# Editing a nanobody against a DUF2218 protein

The starting design is a 126-residue nanobody that lays its CDR3 loop across helices and a neighbouring loop of its target, a DUF2218 domain-containing protein from Actinomycetes. All structures and effects described here come from computational modelling of the interface, not from measurement.

Target sequence: MSSVSSVTTERPARYGKQLVGHLGRRAGGEWSAETESGWVQLGDMGRAELTAETDTLVLQVFGPDAETIERLEQVVGRHLVRFGAKDELAVAWVRDDGTPGTEQRFSDPEPVQAG

Starting nanobody: EVQLVESGGGLVQAGGSLRLFCAASGFTFSSYIMAWLRQAPGKRREWVADISGDGSTNYADSVKDRFTISRDNAKNTVSLQMNSLKPEDTAIYFCARDAIRNLTGSARDELFYDYWGQGTQVTVSS

Co-folded model of the target and the binder:
């Protein structure tokens, strides 16, 4: 199963490289400046692929089932919106059957009250 | 259903010790990195320590040599021994599970965790 998001940005290759570098530190990954694309292996759950196009960063995640795809969307999308908070990046996913996936946008963490 | 239940929090004097426990259920515990994170009043949640399924550990610099994370894969528990406590350690402590299965690398970034306990309060008086 797969899910895809096309994220509008003036810096697709910069964010793509940053995302692969961050996620790949844990899991293995590679960014190619020559193709402006990369991948991250996300344990035994699945894989992410990232491609920089004109004004667009294309994200794709692959996994065995819908629950896993949802988890991969959340991991990839949350990190990208944090990196792109100043650009107000938002991520919306479309599953390979054409149905909507998850969405991510930056929000500040809620502070806790002292007990 | 994934459940994480923290316990062992309380009020302790500076220089004292406390041991936190986390009981986990609903998943293959040994396949996941488990972590403790904490949130002090008015601050962002911060990563404290994590432990992989094979027992490898990592610590934030602020707690290194004072805190020890451990796990018991047979009992599905994670513990945090906290020694030489300081008022700055006052926070709600959360047990969390890494969203990515079967990794050994530290998940220092809170955005990697997909399940959280409700937290246990630790208060260190001066």
């Amino acid at each position: 199963m797969s899910s895809v998001s096309s994220v509008t940005t003036e810096r697709p290759a910069r964010y793509g490289k940053q995302l692969v570098g961050h996620l790949g530190r844990r899991a293995g990954g590679e960014w190619s400046a020559e193709t402006e694309s990369g991948w991250v292996q996300l344990g035994d759950m699945g894989r992410a692929e990232l491609t920089a196009e004109t004004d667009t960063l294309v994200l794709q995640v692959f996994g065995p089932d819908a629950e896993t795809i949802e988890r991969l969307e959340q991991v990839v999308g949350r990190h990208l919106v944090r990196f792109g908070a100043k650009d107000e990046l938002a991520v919306a996913w479309v599953r390979d059957d054409g149905t909507p996936g998850t969405e991510q946008r930056f929000s500040d963490p809620e502070p806790v009250q002292a007990g | 259903e994934v459940q994480l239940v923290e316990s062992g929090g309380g009020l302790v004097q500076a220089g004292g010790s406390l041991r936190l426990f986390c009981a986990a259920s609903g998943f293959t515990f040994s396949s996941y990195i488990m972590a403790w994170l904490r949130q002090a009043p008015g601050k962002r949640r911060e990563w404290v320590a994590d432990i992989s399924g094979d027992g490898s550990t990592n610590y934030a610099d602020s707690v290194k040599d004072r805190f020890t994370i451990s796990r018991d894969n047979a009992k599905n528990t994670v513990s945090l021994q906290m020694n030489s406590l300081k008022p700055e350690d006052t926070a709600i402590y959360f047990c969390a599970r890494d969203a990515i299965r079967n990794l050994t690398g530290s998940a220092r970034d809170e955005l990697f965790y997909d399940y959280w306990g409700q937290g246990t309060q630790v208060t260190v008086s001066s």

Numbering is sequential along each chain and follows no antibody scheme. Much of CDR3 gathers around target R26, which forms a salt bridge with binder D98 and hydrogen bonds with the backbone of binder G105 and S106. Binder F112 rests among target H22, L23, R26, V75 and H79, while binder D109 hydrogen-bonds to both histidines. Binder Y32, A99 and D114 engage target R71, and the framework touches the target's C-terminal tail.

Each step edits the best design so far, called the reference, and is compared with it.

## Step 1: L103V

What happens when a CDR3 leucine shrinks to valine?

Prediction: The edit is expected to enhance affinity. Leucine lay against target R26, A27 and G43, whereas valine keeps only R26. Contact with target V112 also passes from binder Q39 and I92 to W116. The shorter, branched side chain may suit the loop's shape, though the contacts offer no clear explanation. L103V is carried forward.

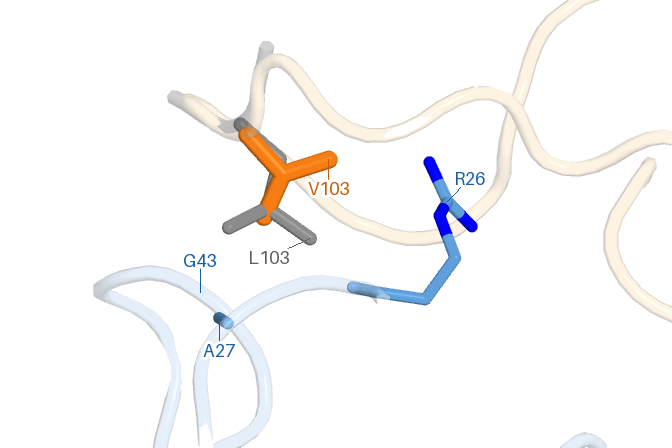
L103V beside target R26, A27 and G43, with the old side chain in gray, the new one in orange and target residues in blue. Only one of the repeated predictions is pictured each time, with dashes for its possible hydrogen bonds; the text follows the consensus of the predictions, so the two can differ.

## Step 2: I100L/N102G/L111Y/F112W

How does CDR3 respond to a leucine, a glycine and two larger, aromatic side chains?

Prediction: This variant is predicted to bind better, and the pose shifts. Binder L100 keeps isoleucine's contacts with target L42 and M45, while G102 gives up asparagine's hydrogen bond to target D44. Y111, like leucine, lies against target R78, H79 and R82. W112 retains target L23, R26, V75 and H79 but leaves H22. New backbone hydrogen bonds link binder R101 to target D44 and binder Y113 to target R78.

Broad rings plausibly suit these flat arginine and histidine groups, but no single edit can take the credit. All four join the reference.

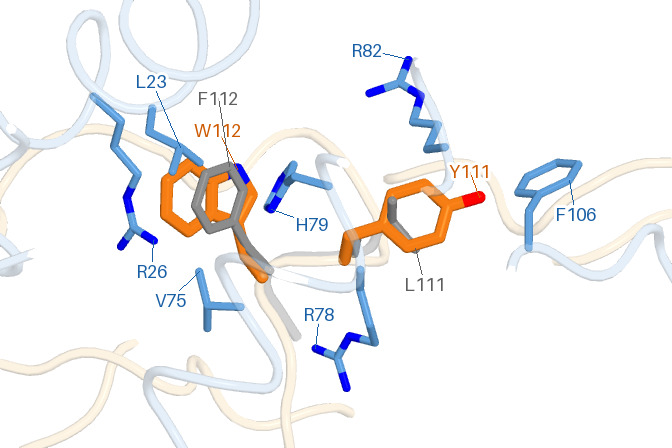
F112W and L111Y with target L23, R26, V75, R78, H79 and R82.

## Step 3: A99D/R101Q/S106R/D109G

What if the charges along CDR3 are rearranged?

Prediction: Predicted binding is greatly reduced, and the nanobody has no reliable placement. In the reference, the backbones of A99 and R101 bond to target R71 and D44, respectively. Glycine at 109 cannot supply aspartate's side-chain bonds to target H22 and H79, and S106R adds positive charge where serine grazed target R26. Either could contribute, and the reference stays.

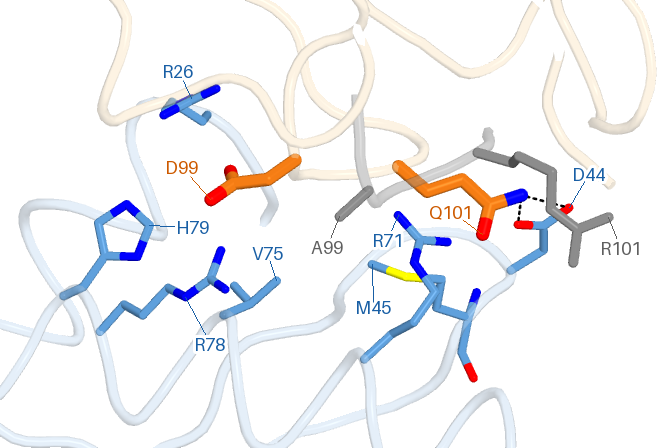
A99D and R101Q with target residues including D44, M45 and R71.

## Step 4: V103K/Y111D

How do lysine and aspartate fare at two uncharged CDR3 positions?

Prediction: The pair is disfavored by the calculation. Valine touched target R26 and A27, but lysine finds no lasting partner, perhaps repelled by the arginine. D111 keeps tyrosine's neighbours and, along with binder E110, forms a salt bridge to target R82. Meanwhile, binder R101 loses its backbone bond to target D44, and binder D114 its salt bridge to target R71. New charge pairs need not improve an interface overall, and neither edit is kept.

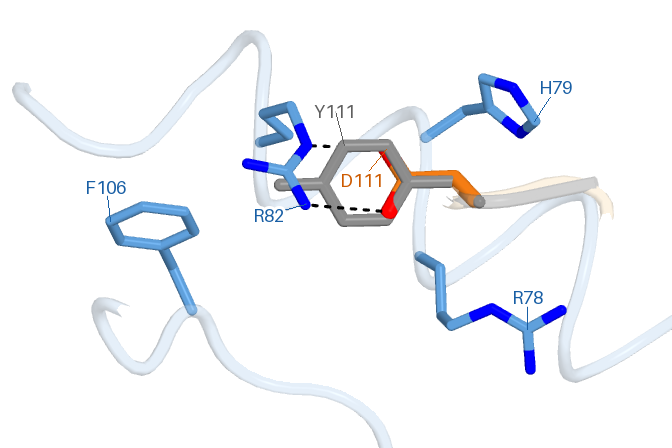
Y111D with target R78, H79, R82 and F106.

## Step 5: D98E/L100Y

What follows from enlarging two residues early in CDR3?

Prediction: The edits are expected to reduce affinity sharply, leaving no dependable pose. D98 paired with target R26, and L100 sat against target L42 and M45. Glutamate preserves the charge but moves it outward, and tyrosine needs more room, so either might spoil the fit. Both are dropped.

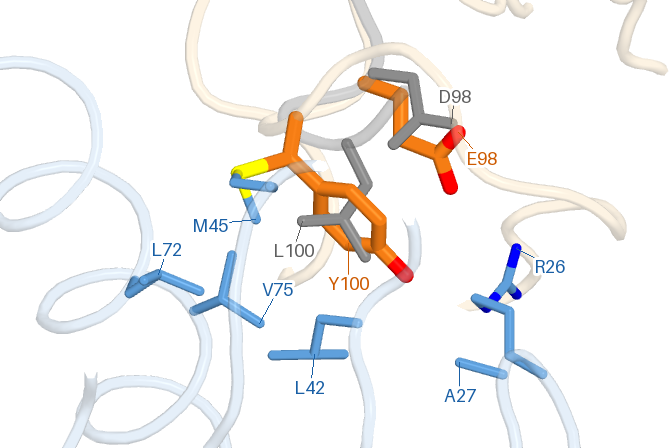
L100Y and D98E with target R26, A27, L42, M45, L72 and V75.

## Step 6: R101I/T104P

What do isoleucine and proline do in the middle of CDR3?

Prediction: Predicted binding is improved. R101 made a backbone bond to target D44 but held a positive charge near target R71, which isoleucine merely brushes. T104 had no steady partner, whereas the P104 backbone accepts a hydrogen bond from target R26. Binder Y32 and L100 gain packing against target R71, and L100 also reaches target V75, although binder D114 loses its salt bridge.

Less repulsion and a stiffer loop are both plausible causes, and this step cannot separate them. Both edits enter the reference.

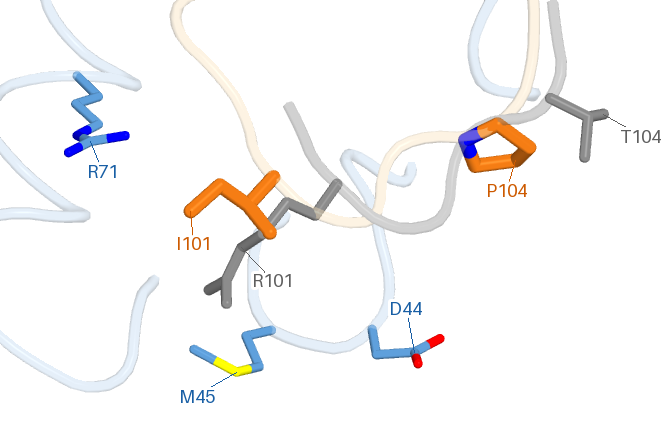
R101I and T104P with target D44, M45 and R71.

## Step 7: D98Y

What if tyrosine takes the place of the aspartate near the base of CDR3?

Prediction: The variant is predicted to bind far worse, and its placement is uncertain. A neutral ring cannot reproduce aspartate's salt bridge to target R26, and its bulk may also crowd the loop. D98 stays.

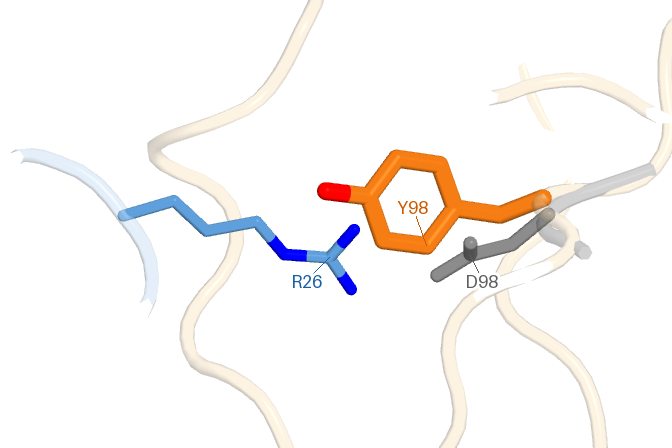
D98Y near target R26, with the variant laid onto the reference pose.

## Step 8: I33L/G105D/W112S/Y113F

How does a conservative CDR1 edit combine with three CDR3 edits?

Prediction: The calculation strongly disfavors the set and finds no convincing pose. Serine cannot cover the surface W112 spanned across target L23, R26, L42, V75 and H79, making it a likely culprit. However, G105 and Y113 made backbone bonds to target R26 and R78, and I33 lightly touched R26, so the cause is unresolved. None is retained.

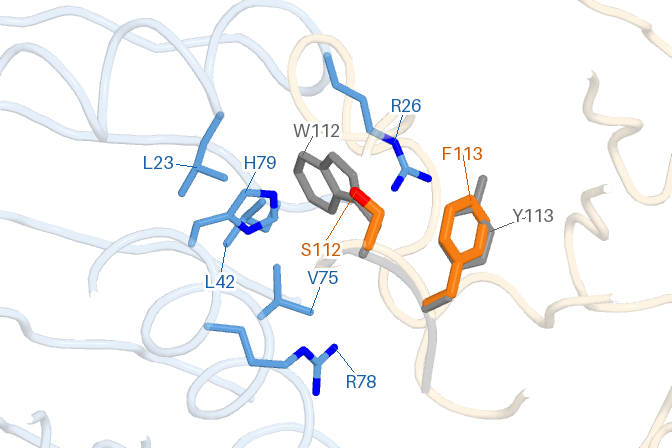
W112S and Y113F overlaid on the reference pose, with target L23, R26, L42, V75, R78 and H79.

## Step 9: Y111Q

What happens when CDR3 position 111 stays polar but has no ring?

Prediction: A large drop in affinity is expected, with no trustworthy pose. Tyrosine lay against target R78, H79 and R82 and bonded to R78 through its backbone. This lone edit suggests that a flexible amide is a poor substitute for that broad packing surface. Y111 remains.

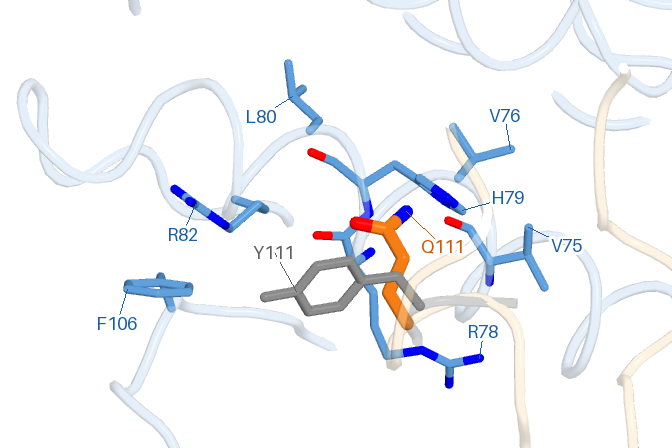
Y111Q overlaid on the reference pose, with target residues including R78, H79 and R82.

## Step 10: V103A/Y111T

How does CDR3 fare with smaller side chains at 103 and 111?

Prediction: Predicted binding falls steeply, and the complex cannot be placed reliably. In the reference, V103 now nestles against target R26, A27 and L42, with a backbone bond to R26. Alanine offers less surface there, as does threonine in tyrosine's site by target R78, H79 and R82. Lost packing at either site could be responsible, and the pair is discarded.

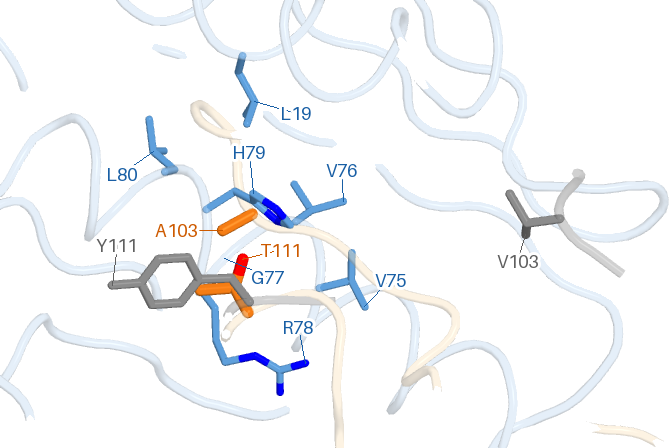
V103A and Y111T laid onto the reference pose, with target residues including V75, R78 and H79.

## Step 11: G105E/W112I

What comes of pairing a glutamate with an isoleucine in CDR3?

Prediction: This design is predicted to bind much worse, and its pose is unsettled. Isoleucine is hydrophobic but lacks the flat ring with which W112 reached from target L23 to H79. Glutamate may also restrict the turn that lets the G105 backbone bond to target R26. The reference is unchanged.

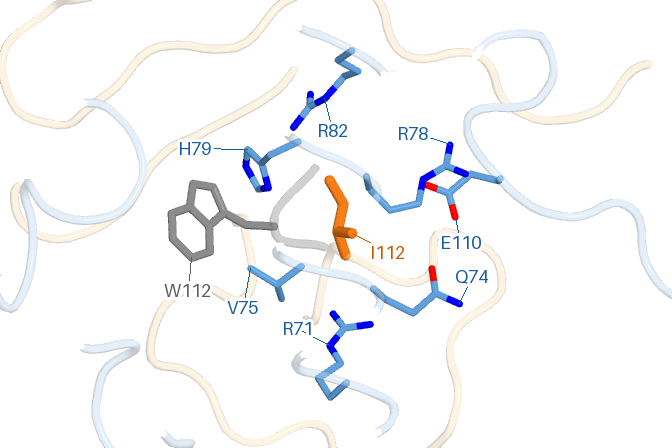
W112I with target residues including V75, R78, H79 and R82.

## Step 12: S106A/W112F

What if CDR3 position 112 returns to phenylalanine while 106 becomes alanine?

Prediction: The pair is heavily disfavored by the calculation, with no well-defined pose. S106 only grazed target R26, whereas W112 filled the patch around target L23, L42 and V75. Phenylalanine occupied this site in the starting design, so the edited loop may have come to depend on the larger ring, or serine may help shape it. Neither edit is adopted.

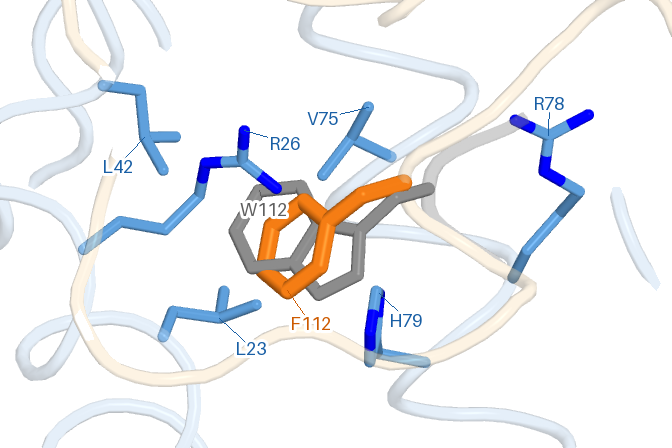
W112F with target L23, R26, L42, V75, R78 and H79.

## Step 13: A107D/Y111Q

How does glutamine at 111 behave alongside a new CDR3 aspartate?

Prediction: Affinity is expected to be much lower, and no clear pose emerges. A107 rested on target R26, and Y111 on target R78, H79 and R82. Aspartate could in principle pair with R26, but it does not rescue Y111Q, which was already damaging alone. Its own effect is unknown, and both edits are left behind.

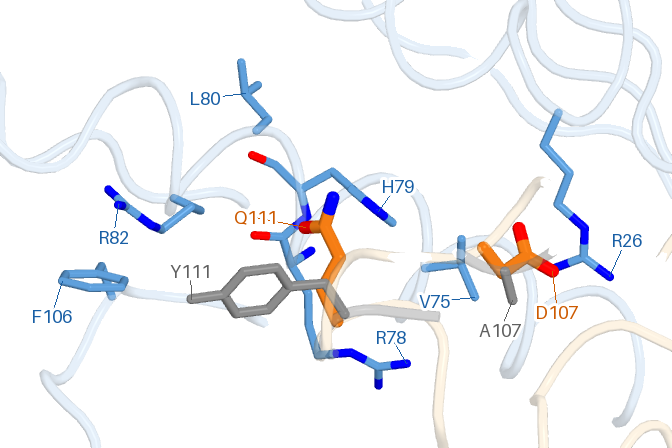
Y111Q and A107D laid onto the reference pose, with target residues including R26, R78, H79 and R82.

## Step 14: G102L

What happens when this CDR3 glycine gains a hydrophobic side chain?

Prediction: Predicted binding is greatly reduced. Leucine, like glycine, only skims target G43 and D44. Elsewhere, binder L100 loses contact with target R71, and binder G105 and Y111 lose their backbone bonds to target R26 and R78. These scattered losses suggest that glycine permits a loop shape that leucine disturbs. G102 is kept.

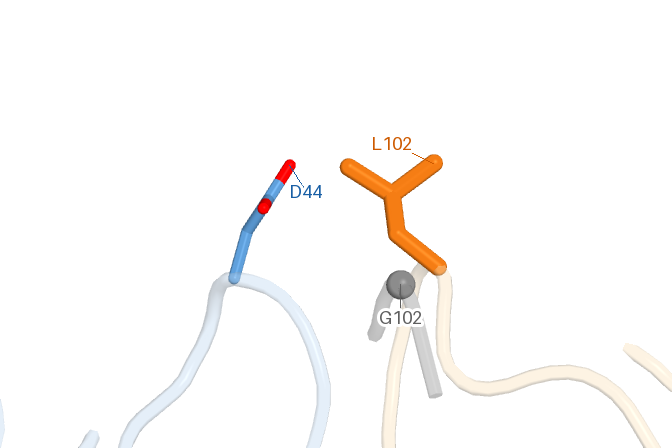
G102L beside target D44.

## Step 15: L100I/G102N/V103A/P104T

What if three CDR3 positions regain their starting residues and 103 becomes alanine?

Prediction: The combination is predicted to bind far worse. Residue 100 moves from target R71 and V75 to M45. A103 only brushes target R26, giving up valine's packing and backbone bond. N102 and T104 have no stable partners, so proline's backbone bond to R26 is gone too. Framework R44 also loses a salt bridge to target D108. The middle of the loop appears to work as a unit, and the reference stands.

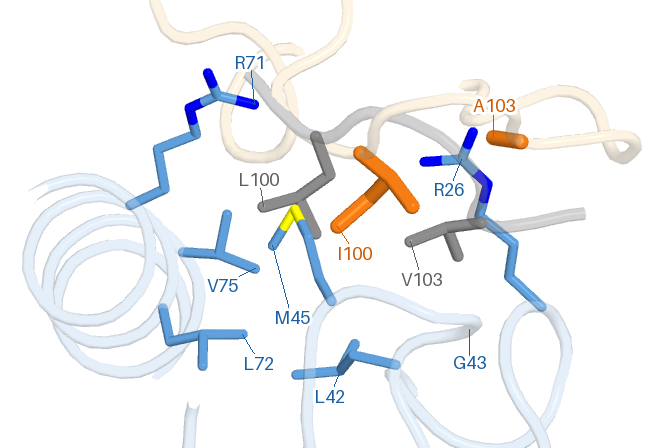
L100I and V103A with target residues including R26, L42, M45, R71 and V75.

## Step 16: I101D

How does a negative charge fare at CDR3 position 101?

Prediction: The edit is expected to reduce affinity greatly. Isoleucine lightly touched target R71, and aspartate grazes R71 and M45 without forming a salt bridge. Binder Y32 loses its packing on target R71, as does binder W112 on target L42. Aspartate may pay for shedding water without gaining a partner, or it may shift the loop. I101 stays.

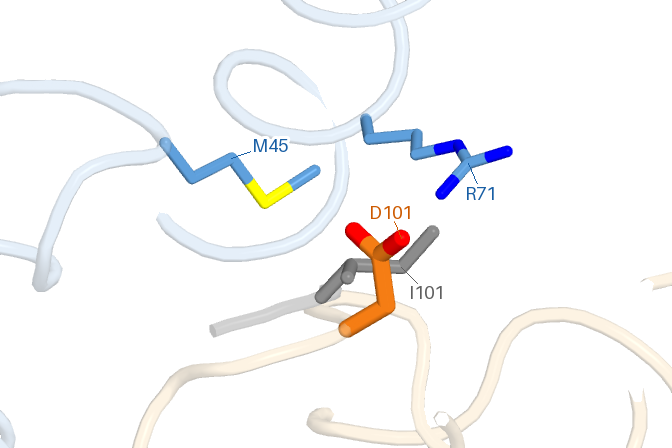
I101D with target M45 and R71.

## Step 17: Y32E/V103Y

What follows when CDR1 trades a tyrosine for glutamate and CDR3 gains one?

Prediction: The calculation strongly disfavors this variant and leaves its pose in doubt. Y32 both hydrogen-bonded to and lay against target R71, and glutamate offers charge but no ring. Tyrosine at 103 may be too large for valine's niche by target R26, A27 and L42. The effects cannot be separated, and neither edit is kept.

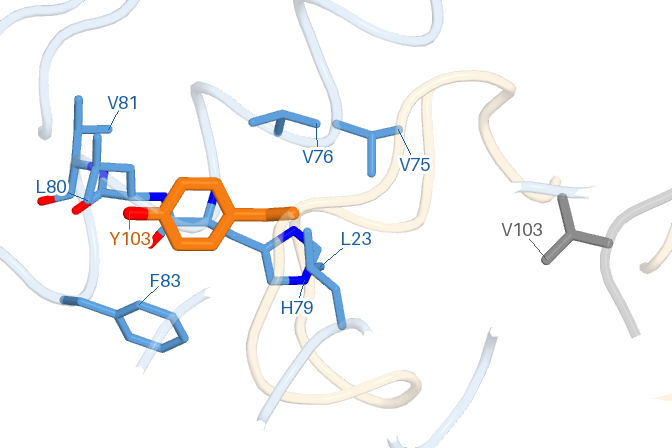
V103Y overlaid on the reference pose, with target residues including L23, V75 and H79.

## Step 18: D98S

What does a small polar residue do at CDR3 position 98?

Prediction: Much weaker binding is predicted, with no reliable pose. Serine removes the charge that paired with target R26. Since small serine and bulky tyrosine both fare badly, the missing salt bridge is a likelier explanation than crowding. D98 is retained.

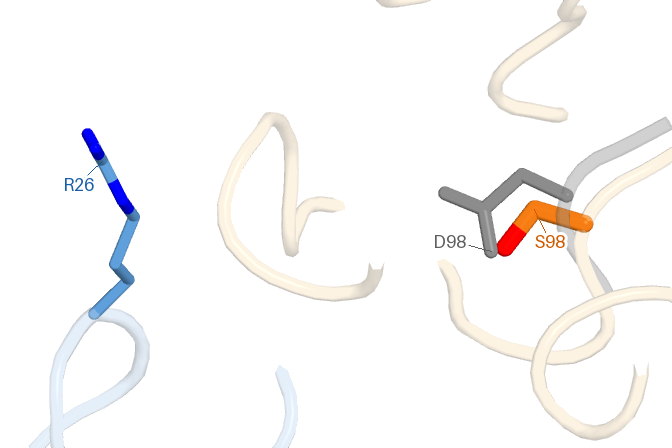
D98S beside target R26.

## The final design and what the target favors

The best design is the reference from step 6, carrying I100L/R101I/N102G/L103V/T104P/L111Y/F112W. It is predicted to bind far better than the starting nanobody, and its interface is modelled with confidence.

Final sequence: EVQLVESGGGLVQAGGSLRLFCAASGFTFSSYIMAWLRQAPGKRREWVADISGDGSTNYADSVKDRFTISRDNAKNTVSLQMNSLKPEDTAIYFCARDALIGVPGSARDEYWYDYWGQGTQVTVSS

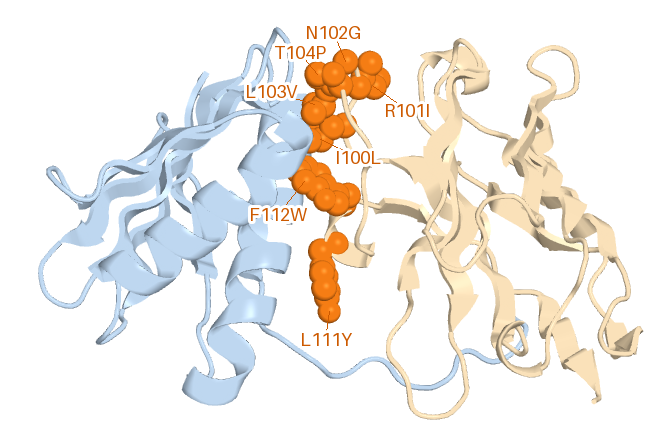
The whole final complex, with the target in pale blue, the binder in pale orange and side chains that differ from the start as orange spheres.

The predictions favor a CDR3 that surrounds target R26, with aspartate at 98 for the salt bridge and backbone hydrogen bonds from V103, P104 and G105. Compact valine is preferred to leucine at 103, and glycine to leucine at 102, probably for the sake of loop shape.

Along the target's helices, they favor broad aromatic side chains: binder Y111 against target R78, H79 and R82, and binder W112 against target L23, R26, L42, V75 and H79. A lone edit supports the tyrosine, while the evidence for tryptophan comes only from combinations. The same caution applies to binder D109, which bonds to target H22 and H79, and to binder Y32 and L100, which lie against target R71.

The calculations argue against neutralizing position 98, shrinking the rings at 111 and 112, or adding acids simply because the target is rich in arginine. Even beside target R71, binder position 101 is predicted to do much better with nonpolar isoleucine than with aspartate.